# Design review: a minibinder against a Campylobacterales nucleotidyltransferase domain

The target is a polymerase beta nucleotidyltransferase domain-containing protein from Campylobacterales, possibly represented here by a single domain. All structures and binding effects below are computed, and none has been tested experimentally.

Target sequence: MLNEKTRFYGRTKKIDIEVLKNVFNSDRFVYIDIVLLFGSRAVGSYHERSDYDFAVLADEGENRSWGTLSSIWNDIGSSLKLDEVDYDVVDLREATDEMKKSIKKGYVILKGENDDISRILG

Starting design, 67 residues: SRAEFAKLDRQHRQAKKLIRKQKSEAVYEMIARYLRSVRDSAEDPAFAERVQAVLDDLRPVFEEAMQ

The predicted pose of the binder on its target:
């Protein structure tokens, strides 16, 4: 249930799915293997203030760190011209079973191979 | 420097969002390990102290997320 505080935020920028795909498949994000859009904007149950939920898997291997994920988070916002409050990023590598279940309710593949994504989500 | 403090503030806000969203000990430990490394390598004692304050703030956020 939305609380009263969400009514004071501005409208979240609407971005077409094809624009999202073009951005994430550009040279800027070559180091990201998988990008999924999930949550309300993926399943069509969003309102004007709904954020974008992105799940990412970067090609950082065993050297993945918070510094790297934070940098990815910043690059997404900059490239999409989204305010900090308009989107969230989750780490697909460390997704819990509960998080995977949430993603599986409905997602859009923005980048990555369907077979790889199916294997990760289970 | 001013850039380092601003970067830390952004990372702090992102860390809280991720911890609350993913509710994962592995995620919390990844963040904490990184911040401890940043604290331990900092040349500026004031910056190191600020990193420690962020670490201290994140622990109760993690504990609440795991409730």
């Amino acid at each position: 249930m939305l609380n009263e505080k969400t009514r004071f935020y501005g409208r979240t920028k609407k971005i077409d799915i094809e624009v999202l795909k073009n951005v994430f498949n550009s040279d800027r994000f070559v180091y990201i293997d998988i990008v999924l859009l999930f949550g309300s904007r993926a399943v069509g149950s969003y309102h004007e203030r709904s954020d974008y939920d992105f799940a990412v898997l970067a090609d950082e291997g065993e050297n993945r760190s918070w510094g790297t994920l934070s940098s990815i988070w910043n690059d997404i916002g900059s490239s999409l011209k989204l305010d900090e409050v308009d989107y969230d990023v989750v780490d697909l590598r460390e997704a819990t079973d509960e998080m995977k279940k949430s993603i599986k309710k409905g997602y859009v593949i923005l980048k990555g191979e369907n077979d790889d994504i199916s294997r990760i989500l289970g | 420097s001013r850039a380092e403090f601003a970067k830390l503030d952004r990372q702090h806000r992102q860390a809280k969002k991720l911890i609350r969203k993913q509710k994962s000990e592995a995620v919390y430990e990844m963040i904490a390990r990184y911040l401890r490394s940043v604290r331990d390598s900092a040349e500026d004692p004031a910056f190191a102290e600020r990193v420690q304050a962020v670490l201290d703030d994140l622990r109760p956020v993690f504990e609440e997320a795991m409730q």

The binder's first helix supplies most of the interface. Its Q11, Q14, A15 and L18 lie against a helical stretch of the target carrying W66 and W73. Binder R13, K17 and K21 form salt bridges with target E84, D88 and D53, respectively, and binder Q22 hydrogen-bonds to the target backbone at D91 and E94. From the second helix, M30, I31 and Y34 gather around target W66, while V27 rests against target E94.

## The tryptophan face and the binder's loops

The first step pairs Q11F with E43T, and the variant is predicted to be a weaker binder than the starting design. Binder Q11 lies against target W66 and S70, while E43 sits in a loop without steady target contact. The variant cannot be placed reliably on the target, and neither mutation can be blamed alone.

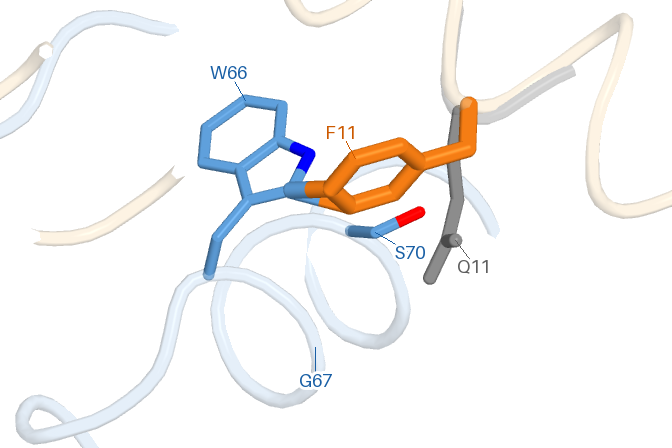
Q11F beside target W66, G67 and S70, with the old side chain in gray, the new one in orange and target residues in blue. Dashes in these pictures mark polar contacts in a single prediction; some don't hold up in repeat predictions, and the text doesn't count them.

L18W is expected to weaken binding. The leucine fits among target W66, W73 and V90. A rigid indole may be too bulky for that space, although the variant's position is too uncertain to confirm a clash.

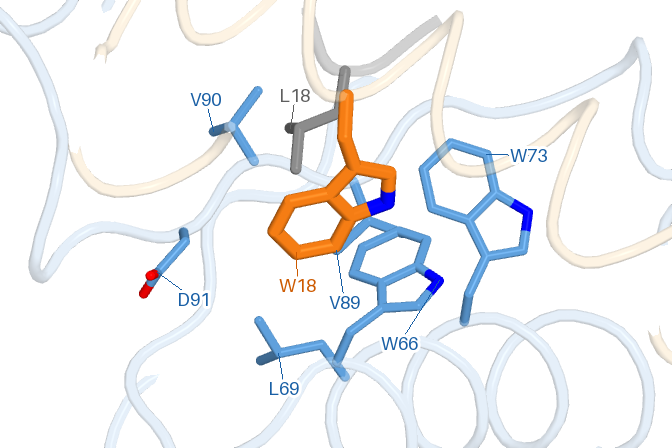
L18W among target W66, L69, W73 and V90.

For K23I, the prediction is that binding falls sharply. This lysine, in the loop after the first helix, only grazes target T96, and the variant has no dependable placement. So slight a contact does not explain the loss.

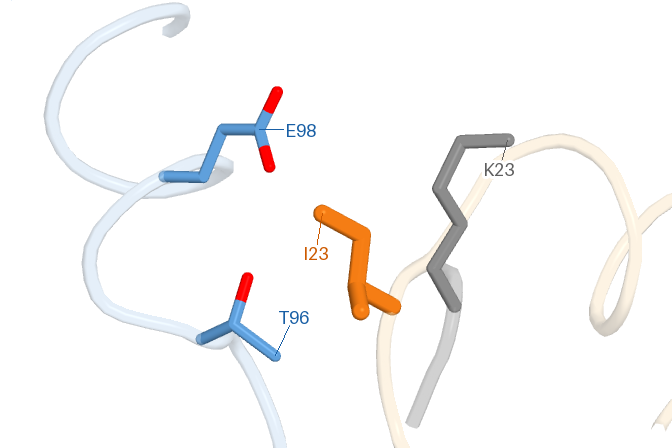
K23I, laid onto the earlier design's pose, near target T96 and E98.

M30N is a probable improvement in modeled binding, and it enters the working design. The methionine lies against target S65 and W66, whereas the asparagine hydrogen-bonds to target E94. Binder Q22 also trades its backbone bond at target D91 for one at T96, and both it and L18 leave target V90. A small neutral amide may suit this partly acidic border better than a long nonpolar chain.

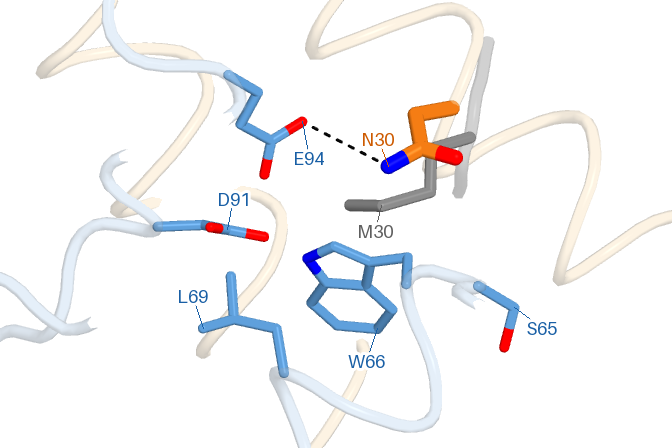
M30N near target S65, W66, D91 and E94.

## The acidic patch and the second helix

Together, H12Y and K21R have a favorable computed effect on binding, and both are carried forward. Binder position 12 has no steady target contact before or after. R21 keeps the lysine's salt bridges to target D53 and D88 and its contact with M99, and exchanges target V90 for F38. Binder L18 and Q22 return to target V90. Arginine's flat guanidinium group suits a site mixing carboxylates with an aromatic ring, but this step does not isolate its contribution.

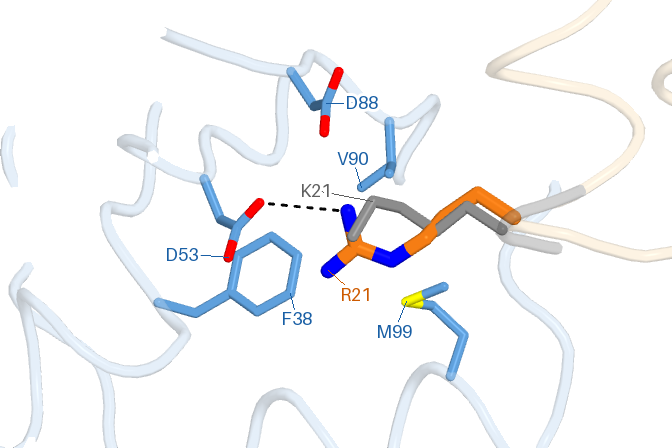
K21R among target F38, D53, D88 and M99.

As a variant of the working design, K17I is predicted to bind more weakly. The lysine runs along target W73, hydrogen-bonds to the backbone of E84 and forms a salt bridge with D88. Isoleucine retains only the tryptophan contact, suggesting that the charged tip matters.

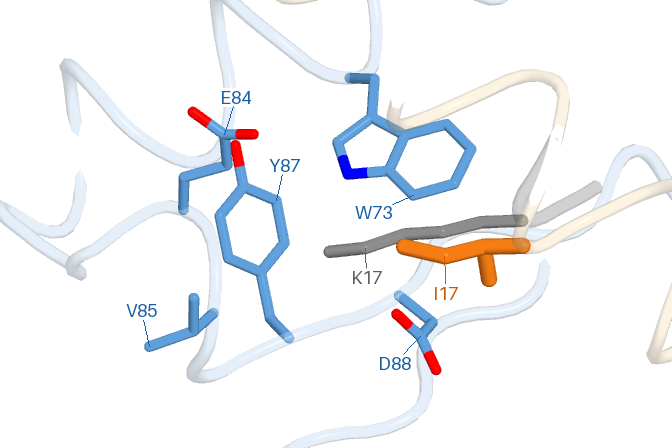
K17I beside target W73, E84 and D88.

N30M is expected to weaken binding greatly. By now the asparagine only brushes target R64, W66 and E94. Restoring methionine recovers contact with target S65 and W66, while binder Q11 loses its contact with that tryptophan. The direction agrees with the earlier step here, though the contacts do not explain the size.

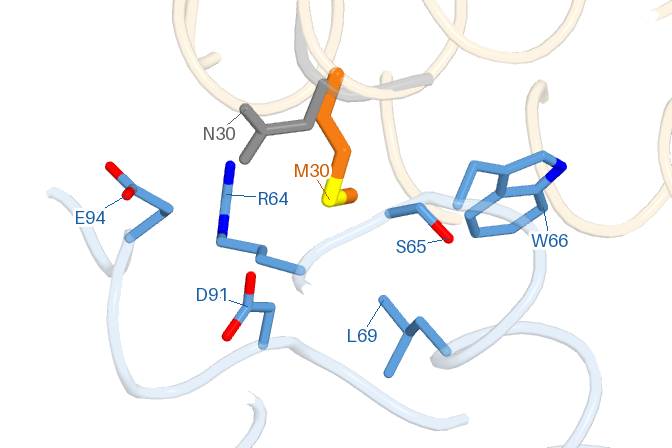
N30M near target R64, S65, W66 and E94.

The call for R13K is that predicted binding goes down. Either side chain forms a salt bridge from the first helix to target E84, so the contacts show no cause. Arginine's longer reach and broader hydrogen-bonding group may make the better pairing.

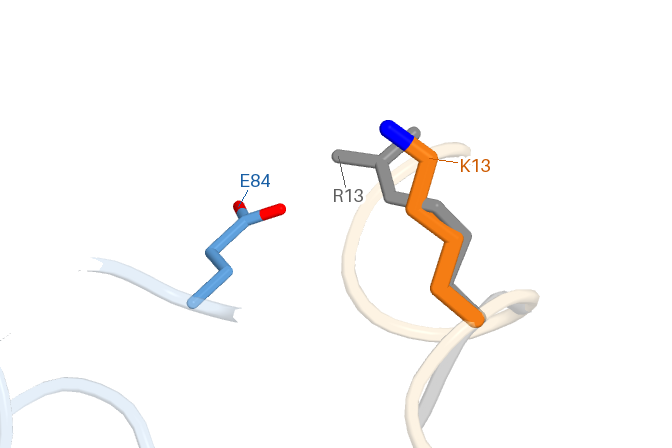
R13K beside target E84.

N30E probably brings a large impairment in modeled binding. Where the asparagine makes only light contact, glutamate gains a salt bridge to target R64 but brings its negative charge close to target D91 and E94. Repulsion plausibly outweighs the new pairing.

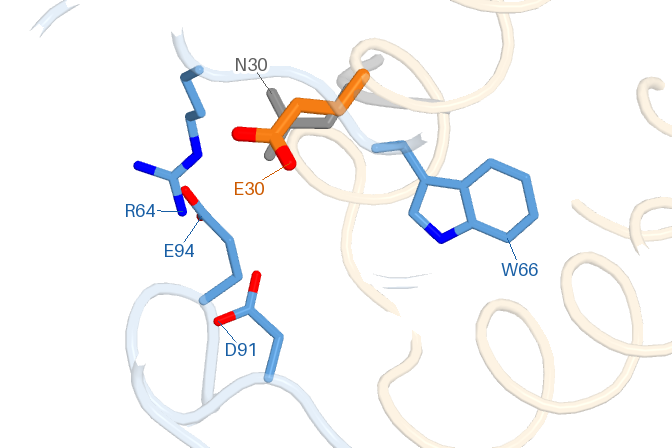
N30E among target R64, W66, D91 and E94.

## Along the first helix

The computed effect of A15T on binding is strongly unfavorable. Both side chains touch target W66, but with threonine, binder Q11 loses that tryptophan and Q14 no longer sits snugly against target S70. The branched side chain may crowd a close fit, and it is also less suited to a helix than alanine.

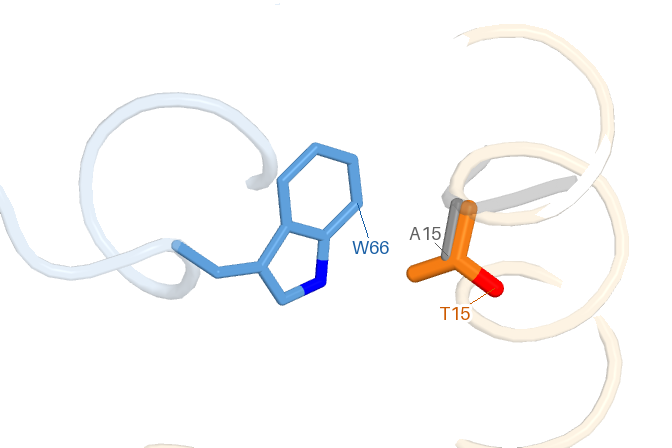
A15T against target W66.

The A15S variant is predicted to be a weaker binder than the working design. Serine replaces alanine's nonpolar contact with a hydrogen bond to target W66, and binder Q11 again loses its contact there. Both mutations at this position suggest that a small, nonpolar, helix-favoring residue fits best.

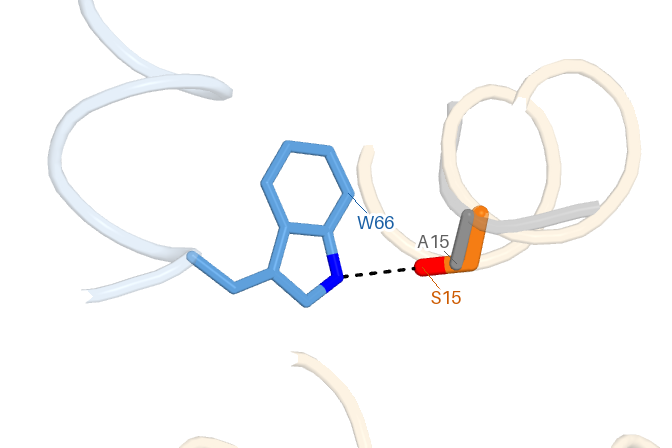
A15S against target W66.

Q22S is expected to weaken binding substantially. At the end of the first helix, glutamine lies against target V90 and D91 and hydrogen-bonds to the backbone of D91 and E94. Serine merely skims target T96, apparently too short to reach those partners. Binder L18 also loses target W73 and V90.

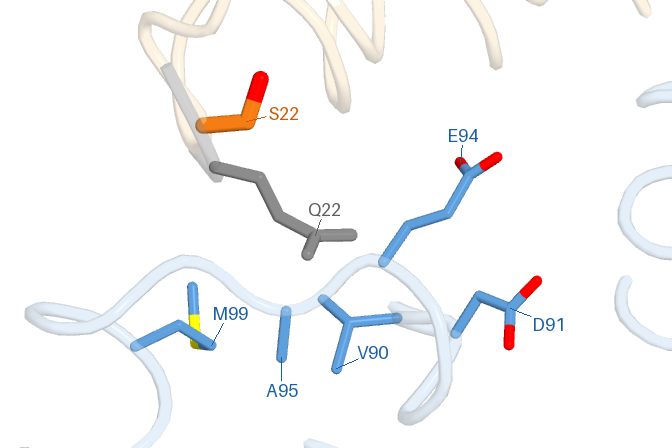
Q22S near target V90, D91 and E94.

With R13Y and S24H together, predicted binding drops steeply. Tyrosine still touches target E84 but cannot form the salt bridge, while the histidine, in the binder's loop, settles against target T96, which serine only grazes. Binder Q22 loses its hydrogen bonds to the target backbone as well. Either mutation could be responsible.

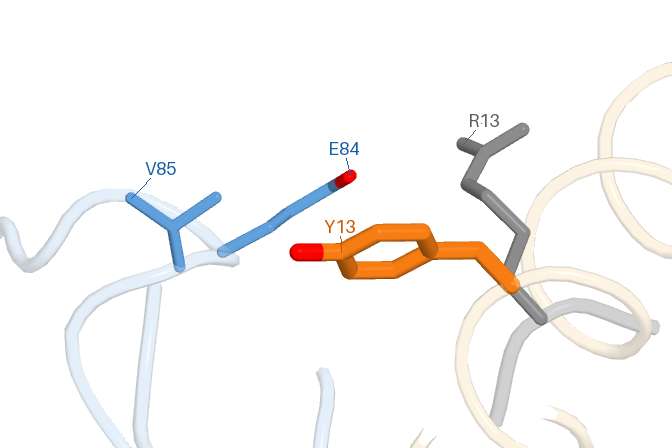
R13Y beside target E84 and V85.

L18M is a probable large improvement in modeled binding, and it joins the working design. Methionine keeps leucine's contacts with target W73 and V90 and adds L69 and D91. The gain comes even though binder R21 leaves target M99 and Q22 loses its bond to the target backbone at E94. A flexible, unbranched chain seems to fill this space better than branched leucine or bulky tryptophan.

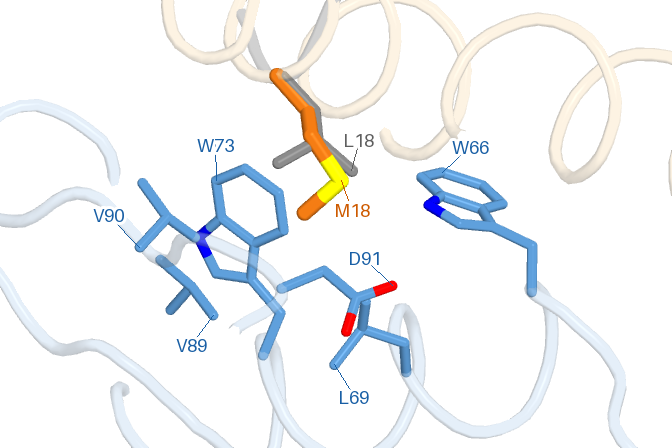
L18M among target L69, W73, V90 and D91.

The computed effect of Q22H on binding is about neutral, so the working design keeps glutamine. Histidine preserves the contacts with target V90 and D91, including the backbone hydrogen bond. It also reaches target E94 and M99 and bonds to the E94 backbone, without clear benefit. Set beside serine, this suggests that the position needs enough reach to hydrogen-bond to the target backbone.

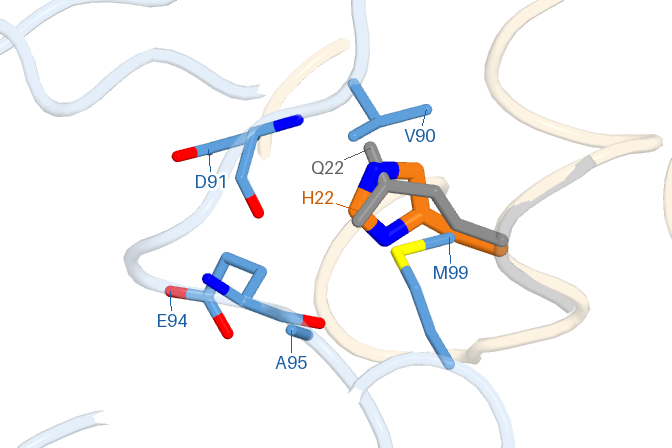
Q22H near target V90, D91, E94 and M99.

## Polar contacts around target W73

As a variant of the working design, R10Q is predicted to bind about equally well, and it is not carried forward. This first-helix position trades a salt bridge with target E84 for a hydrogen bond to target N74. The exchange may be even because binder R13 still pairs with that glutamate.

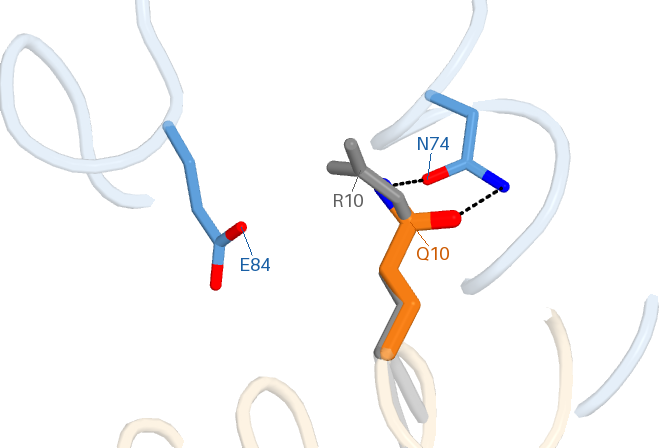
R10Q near target N74 and E84.

K17Y is expected to weaken binding markedly. Tyrosine touches target W73 and hydrogen-bonds to D88, but gives up the salt bridge and the bonds to the target backbone at E84 and Y87. Binder M18 also loses target W73, V90 and D91, so the ring may disturb its neighbor's fit as well as removing a charge.

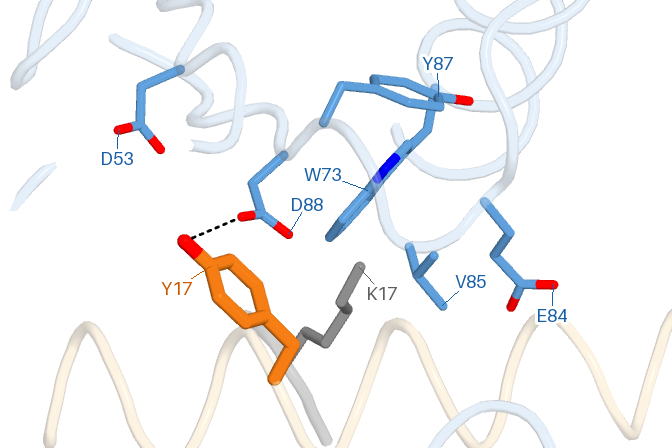
K17Y among target W73, E84, Y87 and D88.

For Q11N with K17S, the prediction is that binding declines. Binder N11 keeps the glutamine's contact with target W66 and its hydrogen bond to S70. Binder S17 hydrogen-bonds to target D88 but loses the salt bridge, the backbone bonds and the W73 contact. Losing lysine is the likelier cause, given the other mutations at 17, although the two changes are not separated.

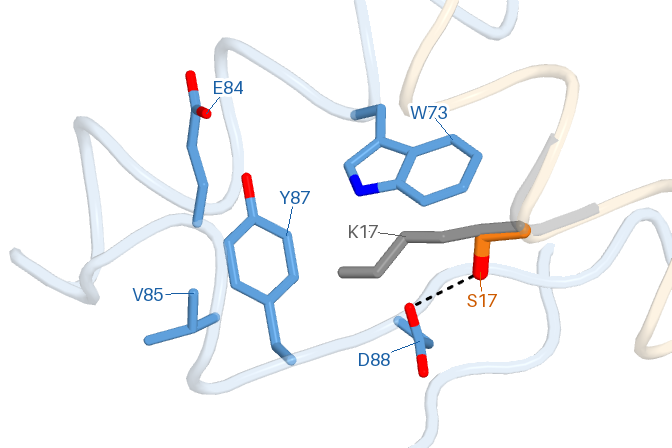
K17S among target W73, E84, Y87 and D88.

Q14I probably causes a large impairment in modeled binding. Like glutamine, isoleucine lies against target W66, S70 and W73, but it cannot hydrogen-bond to S70 and N74. Binder M18 also loses target V90 and D91. Despite the flanking tryptophans, this site appears to need a polar tip.

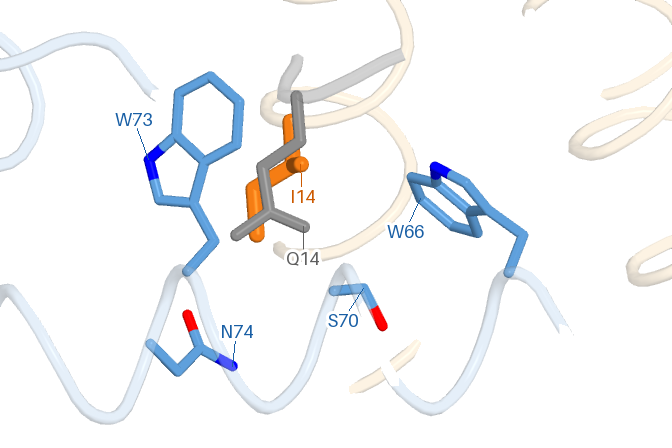
Q14I among target W66, S70, W73 and N74.

## The whole interface

The best design overall carries H12Y, L18M, K21R and M30N. It is predicted to bind far better than the starting design, and its interface is modeled with confidence.

Final sequence: SRAEFAKLDRQYRQAKKMIRRQKSEAVYENIARYLRSVRDSAEDPAFAERVQAVLDDLRPVFEEAMQ

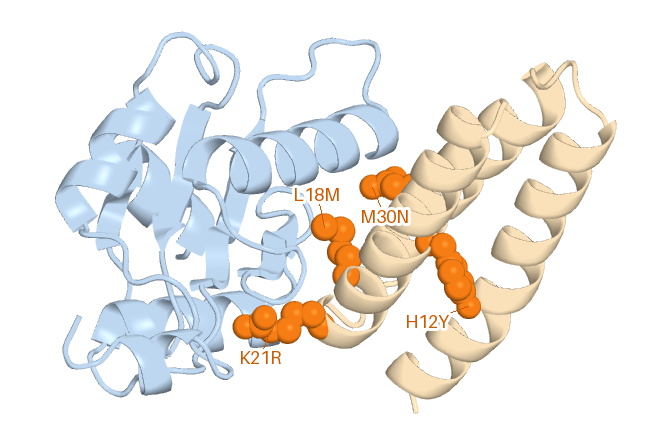
The final complex, with the target in pale blue, the binder in pale orange and side chains that differ from the start as orange spheres.

The predictions favor a first helix fitted closely to target W66 and W73, with small alanine at binder position 15, flexible methionine at 18 and glutamine at 14 to hydrogen-bond to target S70 and N74. Binder I31 and Y34 also cover target W66, though no mutation tests them.

Along the acidic patch, they favor long, positive side chains: binder R13 for target E84, K17 for target D88 and the nearby backbone, and R21, tested only alongside H12Y, for target D53 and D88. Binder position 22 accepts glutamine or histidine, position 10 accepts arginine or glutamine, and position 30 does best with neutral asparagine.

The modeled results argue against tryptophan at binder position 18, serine or threonine at 15, isoleucine at 14 or 23, a short side chain at 22, methionine or glutamate at 30, and removing the charge at 17.